User: The target is a DUF5615 domain-containing protein from Chloroflexota.

Target sequence: MQGTTSGERSIRLYVDTDITPKLARILRSRGYDVVSAHEIGLAEVTDEGHMTFAAAKRRALLSCNARDFTPIFEDYWFAGRDHSGVIVSAQLELGEMLRRVMAFLDNVTADEMRNNWKNLAEFAERSQS

Starting minibinder: SRRERERRAKAEALRRLKRRFPDREFPMLFVPKSGDVIGVEKTDDLDIARLYRVTPDGEITEREVDLSQ

Computed backbone of the complex, before any changes:
């Protein structure tokens, strides 16, 4: 139980430019709150820009570029700046990424994700087969 | 340096946005590789983004996006 009475329990997701916007479209069709940087005209924004925008809109950032987002996450930590989390992934086929993201969003709350760093590899297989 | 050029580009874009829209706030400005500046207006609704593309010659285009599901 998240314990928050005023906040959202579900993660709102912002998908980085290195991931096909088709992922966001499919996730939305299945009821998840997901937007892609490609869809809103931020495709050419830097990684720092993506992080700034996602944090401001209280969305967790999904990216395949853990290397570039690691120092950005550390800068937020050391500066005491709040964000809604960073989720990193290996490059994956669309179907596998979709499966992992749905499992992630079904099992991790926005409260758990706040200021956190997690990897989609944690959800490589559903716990229920 | 690149950071200094970006700071100058953001400052110029912000001046143009404030001149055109004096009652609005722009807490976020991004410099994409294309050379335009993207400004984001402060809004009360987290599901609404108002984006402004400012070209180097001062043209401003506005776009509103509904981020909600």

All structures and binding effects here are computational predictions, not experimental measurements.

For the first step, briefly: M28Y and predicted binding?

Model: Impairs it, in the prediction. Met28, on the binder's first strand, lies against Thr52, Phe53 and Ala56 of a target helix. Tyrosine keeps Thr52 and Ala56 but loses Phe53, which suggests that a bulky, rigid ring fits poorly against this helix. The starting design remains the incumbent.

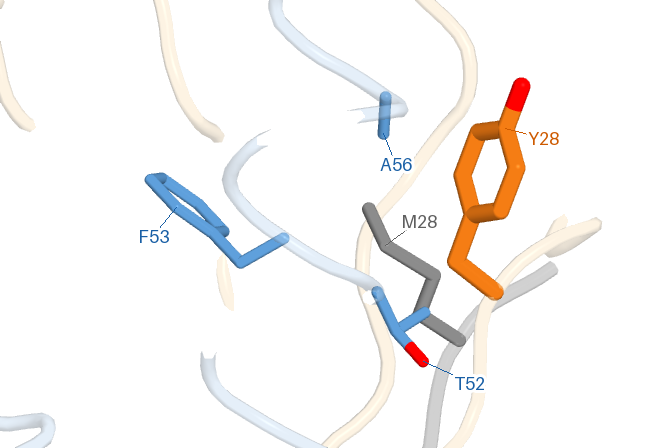
M28Y beside target Thr52, Phe53 and Ala56, with the old side chain in gray, the new one in orange and target residues in blue. Dashes in these pictures mark polar contacts in a single prediction; some don't hold up in repeat predictions, and the text doesn't count them.

User: I only have budget for variants predicted to improve binding. Does A49E qualify?

Model: It doesn't; predicted binding goes down. Ala49, on the binder's third strand, touches target Phe53. Glutamate keeps that contact and forms a salt bridge with target Lys57, but binder Thr43 and Leu46 lose their hold on that lysine, and Leu46 loses its backbone hydrogen bond to target Arg12. Despite gains elsewhere with target Leu42 and Glu44, the new charge may displace more than it contributes. Ala49 stays.

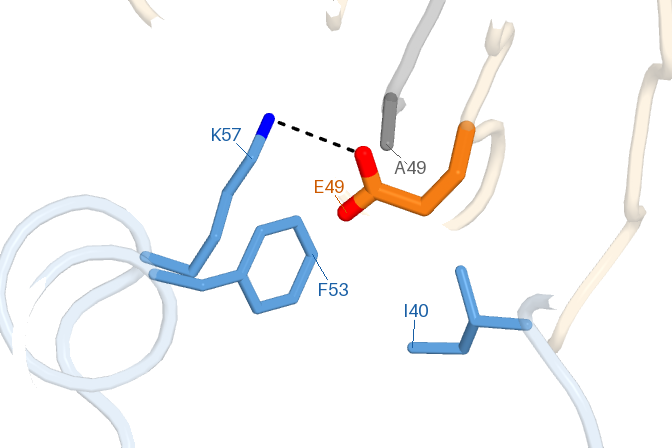
A49E with target Ile40, Phe53 and Lys57.

User: True or false: L67F strengthens modelled binding to the target.

Model: False; modelled binding gets weaker. Leu67, in the binder's tail, nestles among target Val35, Ile40, Phe53 and Lys57, and its backbone hydrogen-bonds to target Arg59. Phenylalanine retains the hydrophobic partners but loses Lys57 and Arg59. Binder Asp47 also loses its salt bridge to Arg59, so the larger ring probably shifts the tail out of place. Leu67 stays.

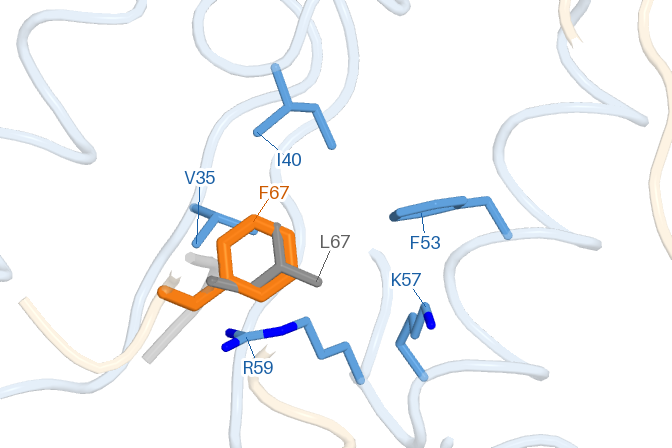
L67F among target Val35, Ile40, Phe53, Lys57 and Arg59.

User: Does D47W reduce the binder's predicted affinity for the target?

Model: Yes, predicted affinity seems to decrease. The binder's loop residue Asp47 forms salt bridges with target Arg12 and Arg59, although it sits near the like-charged target Asp33. Tryptophan rests against Arg12 and Asp33 but cannot pair with a charge. The lost salt bridges likely outweigh any relief from repulsion, and the mutation is dropped.

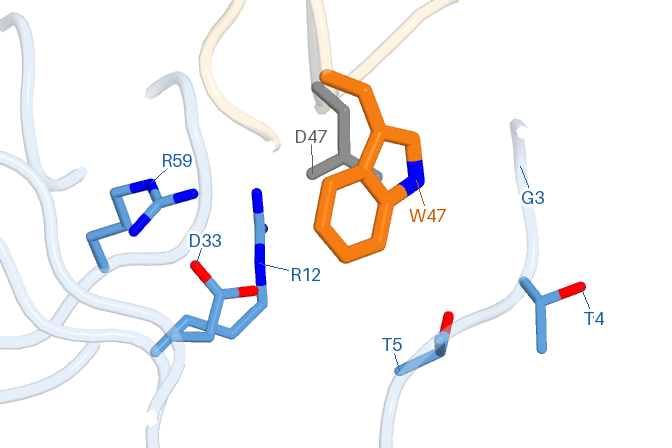
D47W with nearby target residues, including Arg12, Asp33 and Arg59.

User: Briefly: P32M and computed binding?

Model: Improves it, by the computation. Pro32, on the binder's first strand, touches target Glu44, while methionine also reaches Val45 in the same target loop. A longer, flexible nonpolar side chain may cover this loop better, and removing proline may also relax the strand. Binder Thr43 and Gln69 lose contact with target Lys57 and Arg28, respectively, yet this design becomes the incumbent.

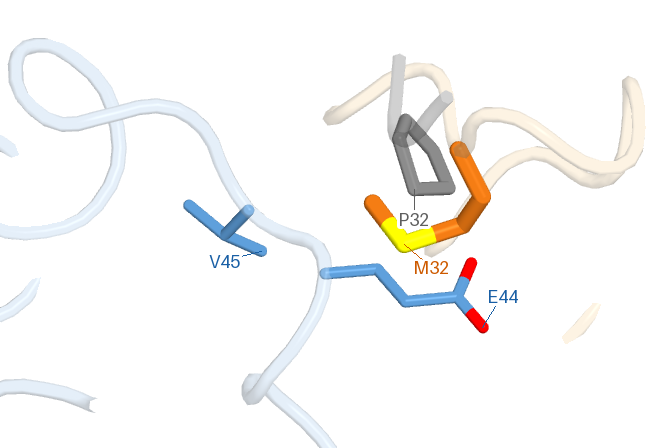
P32M beside target Glu44 and Val45.

User: My budget covers only predicted improvements. Does F30L qualify?

Model: It qualifies; predicted binding goes up. In the incumbent, Phe30 on the first strand meets target Val45, Gly49 and Phe53. Leucine holds these and adds target Leu42 and Thr52. Backbone hydrogen bonds also appear between binder Val31 and target Thr46, and between binder Lys33 and target Glu44. The smaller side chain plausibly lets the strand settle against the target loop, offsetting lost contacts from binder Val40 and Leu46. The incumbent now carries P32M and F30L.

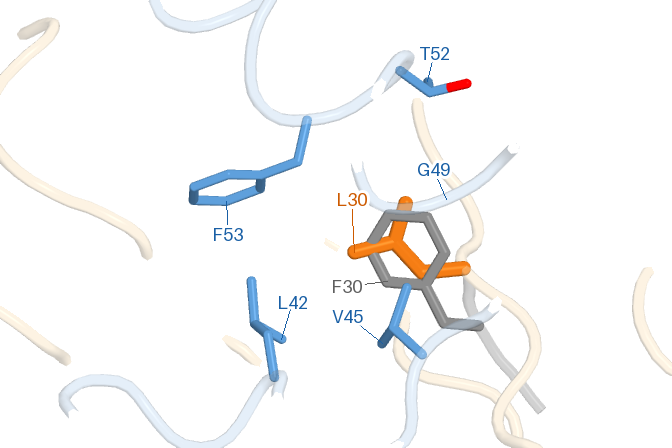
F30L among target Leu42, Val45, Gly49, Thr52 and Phe53.

User: True or false: I38H strengthens predicted binding.

Model: False; binding is predicted to weaken. Ile38, on the binder's second strand, only grazes target Gly41 and Leu42, and histidine makes no lasting target contact, while binder Met32 picks up target Val45. These small changes don't readily explain the decline. Isoleucine favors strands, so it may be supporting the binder's own fold. It stays.

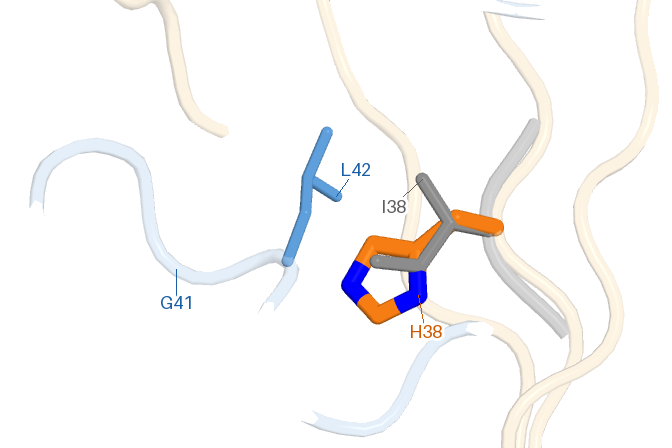
I38H near target Gly41 and Leu42.

User: Does K33A reduce the binder's modelled affinity?

Model: No, modelled affinity seems steady. Lys33, in a binder loop, bonds to target Glu44 backbone to backbone, and alanine does the same, so the lysine side chain appears dispensable. Binder Ile38 settles against target Leu42 without evident benefit. The incumbent is unchanged.

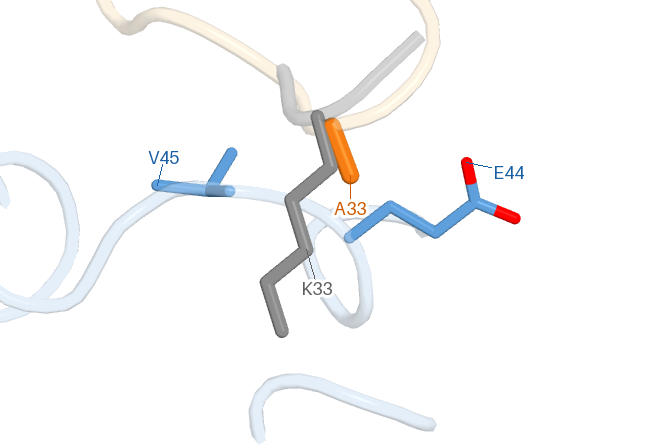
K33A beside target Glu44 and Val45.

User: Briefly, for this step: L46R and predicted binding?

Model: Impairs it severely, according to the prediction. The binder's loop residue Leu46 leans on target Lys57 and Arg58, whose long side chains offer nonpolar stems. Arginine gives up that packing and brings a positive charge close to target Arg12 and Arg58. Neighboring binder Asp47 also loses its salt bridge to target Arg59. Repulsion on top of lost packing would account for so large a drop. Leu46 stays.

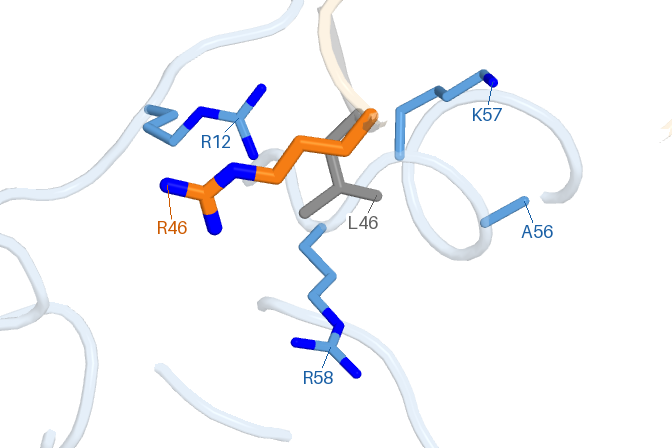
L46R with target Arg12, Ala56, Lys57 and Arg58.

User: I can only pay for variants expected to bind better. Does R63T qualify?

Model: It doesn't; expected binding is flat. Arg63, on the binder's fourth strand, donates a hydrogen bond to the backbone of target Ile40. The shorter threonine has no persistent contact with the target. That bond seems to be worth little, perhaps because water can replace it. The incumbent keeps Arg63.

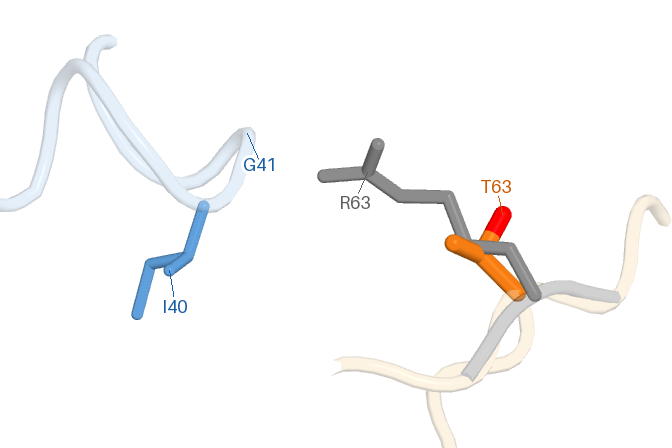
R63T near target Ile40 and Gly41.

User: True or false: V31A strengthens computed binding.

Model: False; computed binding is essentially unchanged. Val31, on the binder's first strand, both touches target Thr46 and pairs with its backbone. Alanine loses the packing but preserves the hydrogen bond, suggesting that the side chain adds little here. Val31 remains.

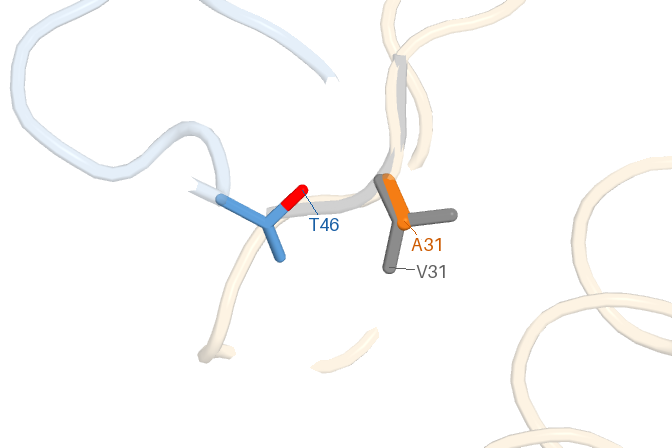
V31A beside target Thr46.

User: Does K10A reduce predicted affinity for the target?

Model: No, predicted affinity seems to hold. Lys10 is on the binder's first helix, and at this step neither it nor alanine engages the target consistently. Elsewhere, binder Ile38 gains packing with target Leu42 and binder Val31 loses it with target Thr46, to no apparent net effect. The incumbent stands.

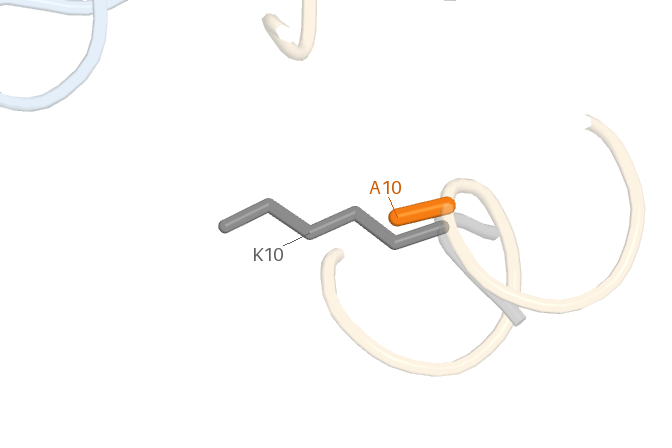
K10A, with no target residue close enough to be drawn.

User: Briefly: L46E and modelled binding?

Model: Impairs it, as modelled. In place of binder Leu46, glutamate forms salt bridges with target Arg12 and Arg58 and still lies against Arg58, but it loses target Lys57. Binder Asp47 again parts from target Arg59, and binder Arg63 from target Ile40. The drop is milder than with arginine, as the local positive charge would suggest, but both results point to nonpolar packing suiting this spot better than either charge. Leu46 stays.

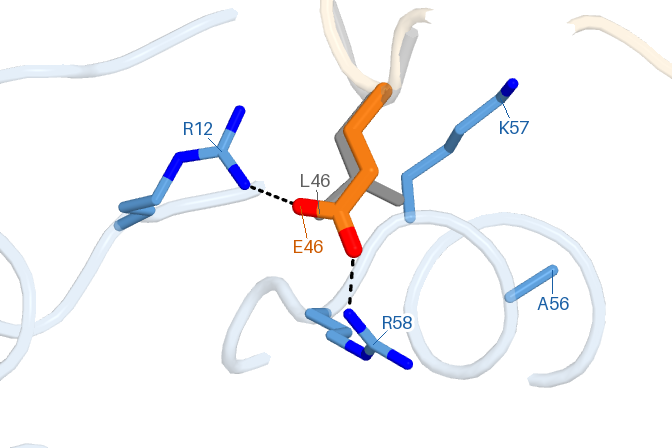
L46E with target Arg12, Ala56, Lys57 and Arg58.

User: With a budget only for predicted gains, does V31I qualify?

Model: It doesn't; predicted binding stays level. Isoleucine reproduces both the packing and the backbone hydrogen bond of binder Val31 with target Thr46. Small shifts elsewhere, including a backbone bond from binder Gln69 to target Arg28, bring no net gain. With smaller and larger side chains faring alike, this position probably works through its backbone. The incumbent keeps valine.

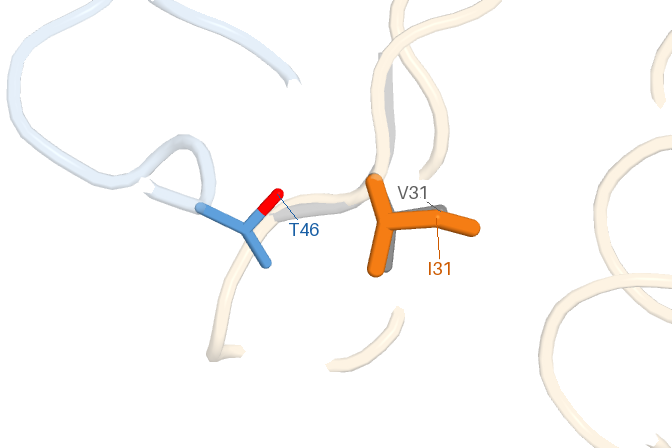
V31I beside target Thr46.

User: True or false: M28A strengthens predicted binding to the target.

Model: True, predicted binding improves. Binder Met28 lies against target Thr52, Phe53 and Ala56, whereas alanine just brushes Thr52 and Ala56. Hydrogen bonds appear elsewhere, however: from the backbone of binder Val31 to target Thr46, from binder Thr43 to target Lys57, and from binder Arg63 to the backbone of target Gly41. Less bulk may let the whole sheet seat better, which also fits the decline with tyrosine. M28A joins the incumbent.

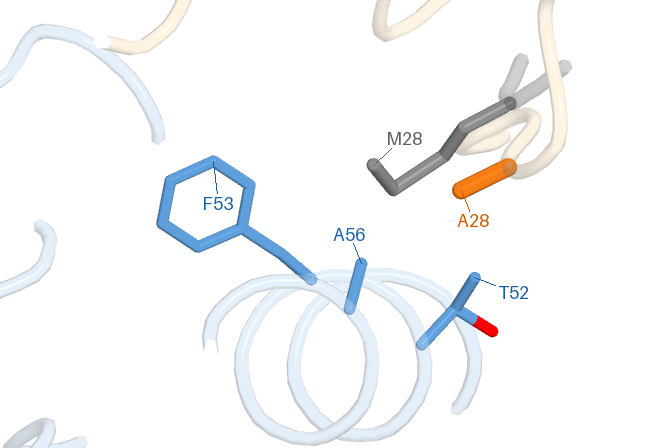
M28A beside target Thr52, Phe53 and Ala56.

User: Does I48L reduce the binder's computed affinity?

Model: No, computed affinity seems steady. Ile48, on the binder's third strand, hydrogen-bonds to target Lys57 through its backbone. Leucine keeps that bond, which presumably depends little on how the side chain branches. The mutation is not carried forward.

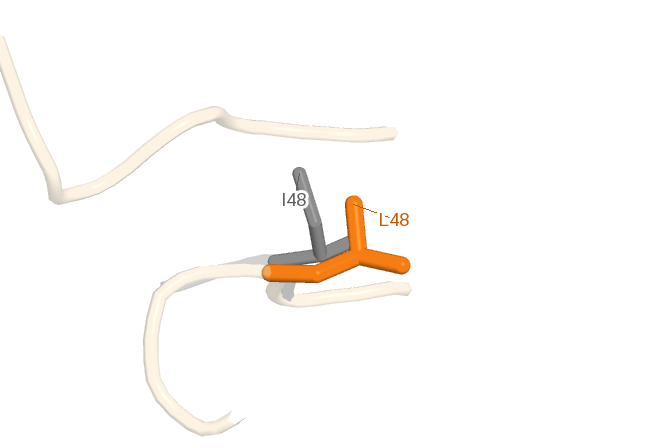
I48L, with no target residue near enough to be drawn.

User: Which design comes out best overall?

Model: The one carrying M28A, F30L and P32M. It is predicted to bind far better than the starting design, and its interface is modelled with confidence.

Final sequence: SRRERERRAKAEALRRLKRRFPDREFPALLVMKSGDVIGVEKTDDLDIARLYRVTPDGEITEREVDLSQ

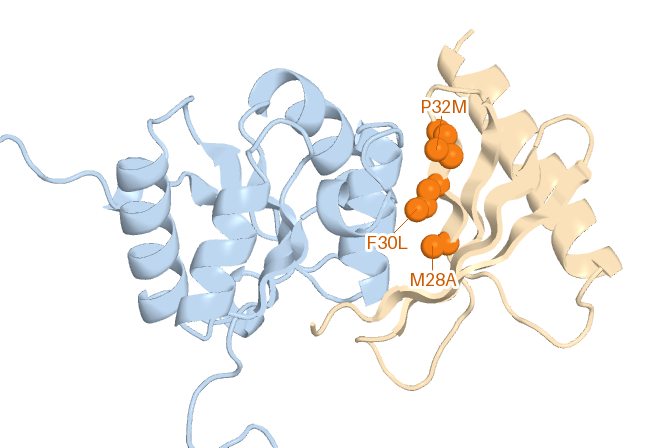
The whole final complex, with the target in pale blue, the binder in pale orange and the side chains that differ from the start as orange spheres.

User: What does this target want from a binder?

Model: The predictions favor a first strand that fits closely along the target's loop at Glu44 to Thr46 and its helix at Gly49 to Ala56. On the binder, that means a small residue at position 28, leucine rather than phenylalanine at 30, and a flexible nonpolar residue such as methionine at 32. Binder positions 31, 33 and 48 supply backbone hydrogen bonds and tolerate the substitutions tried. Binder Lys10 and Arg63 also appear replaceable, though both are tested before M28A, and in the final model Lys10 pairs with target Glu48.

Around the target's basic patch of Arg12, Lys57, Arg58 and Arg59, the predictions favor a nonpolar leucine at binder position 46 next to an acidic aspartate at 47. They also favor keeping binder Ala49 and Leu67 against target Phe53, and Ile38 in the binder's second strand.

The changes to avoid on the binder are large aromatic rings at 28, 47 or 67, histidine at 38, glutamate at 49, and either charge at 46, especially a positive one. In these models, a new salt bridge does not pay when the contacts around it are lost.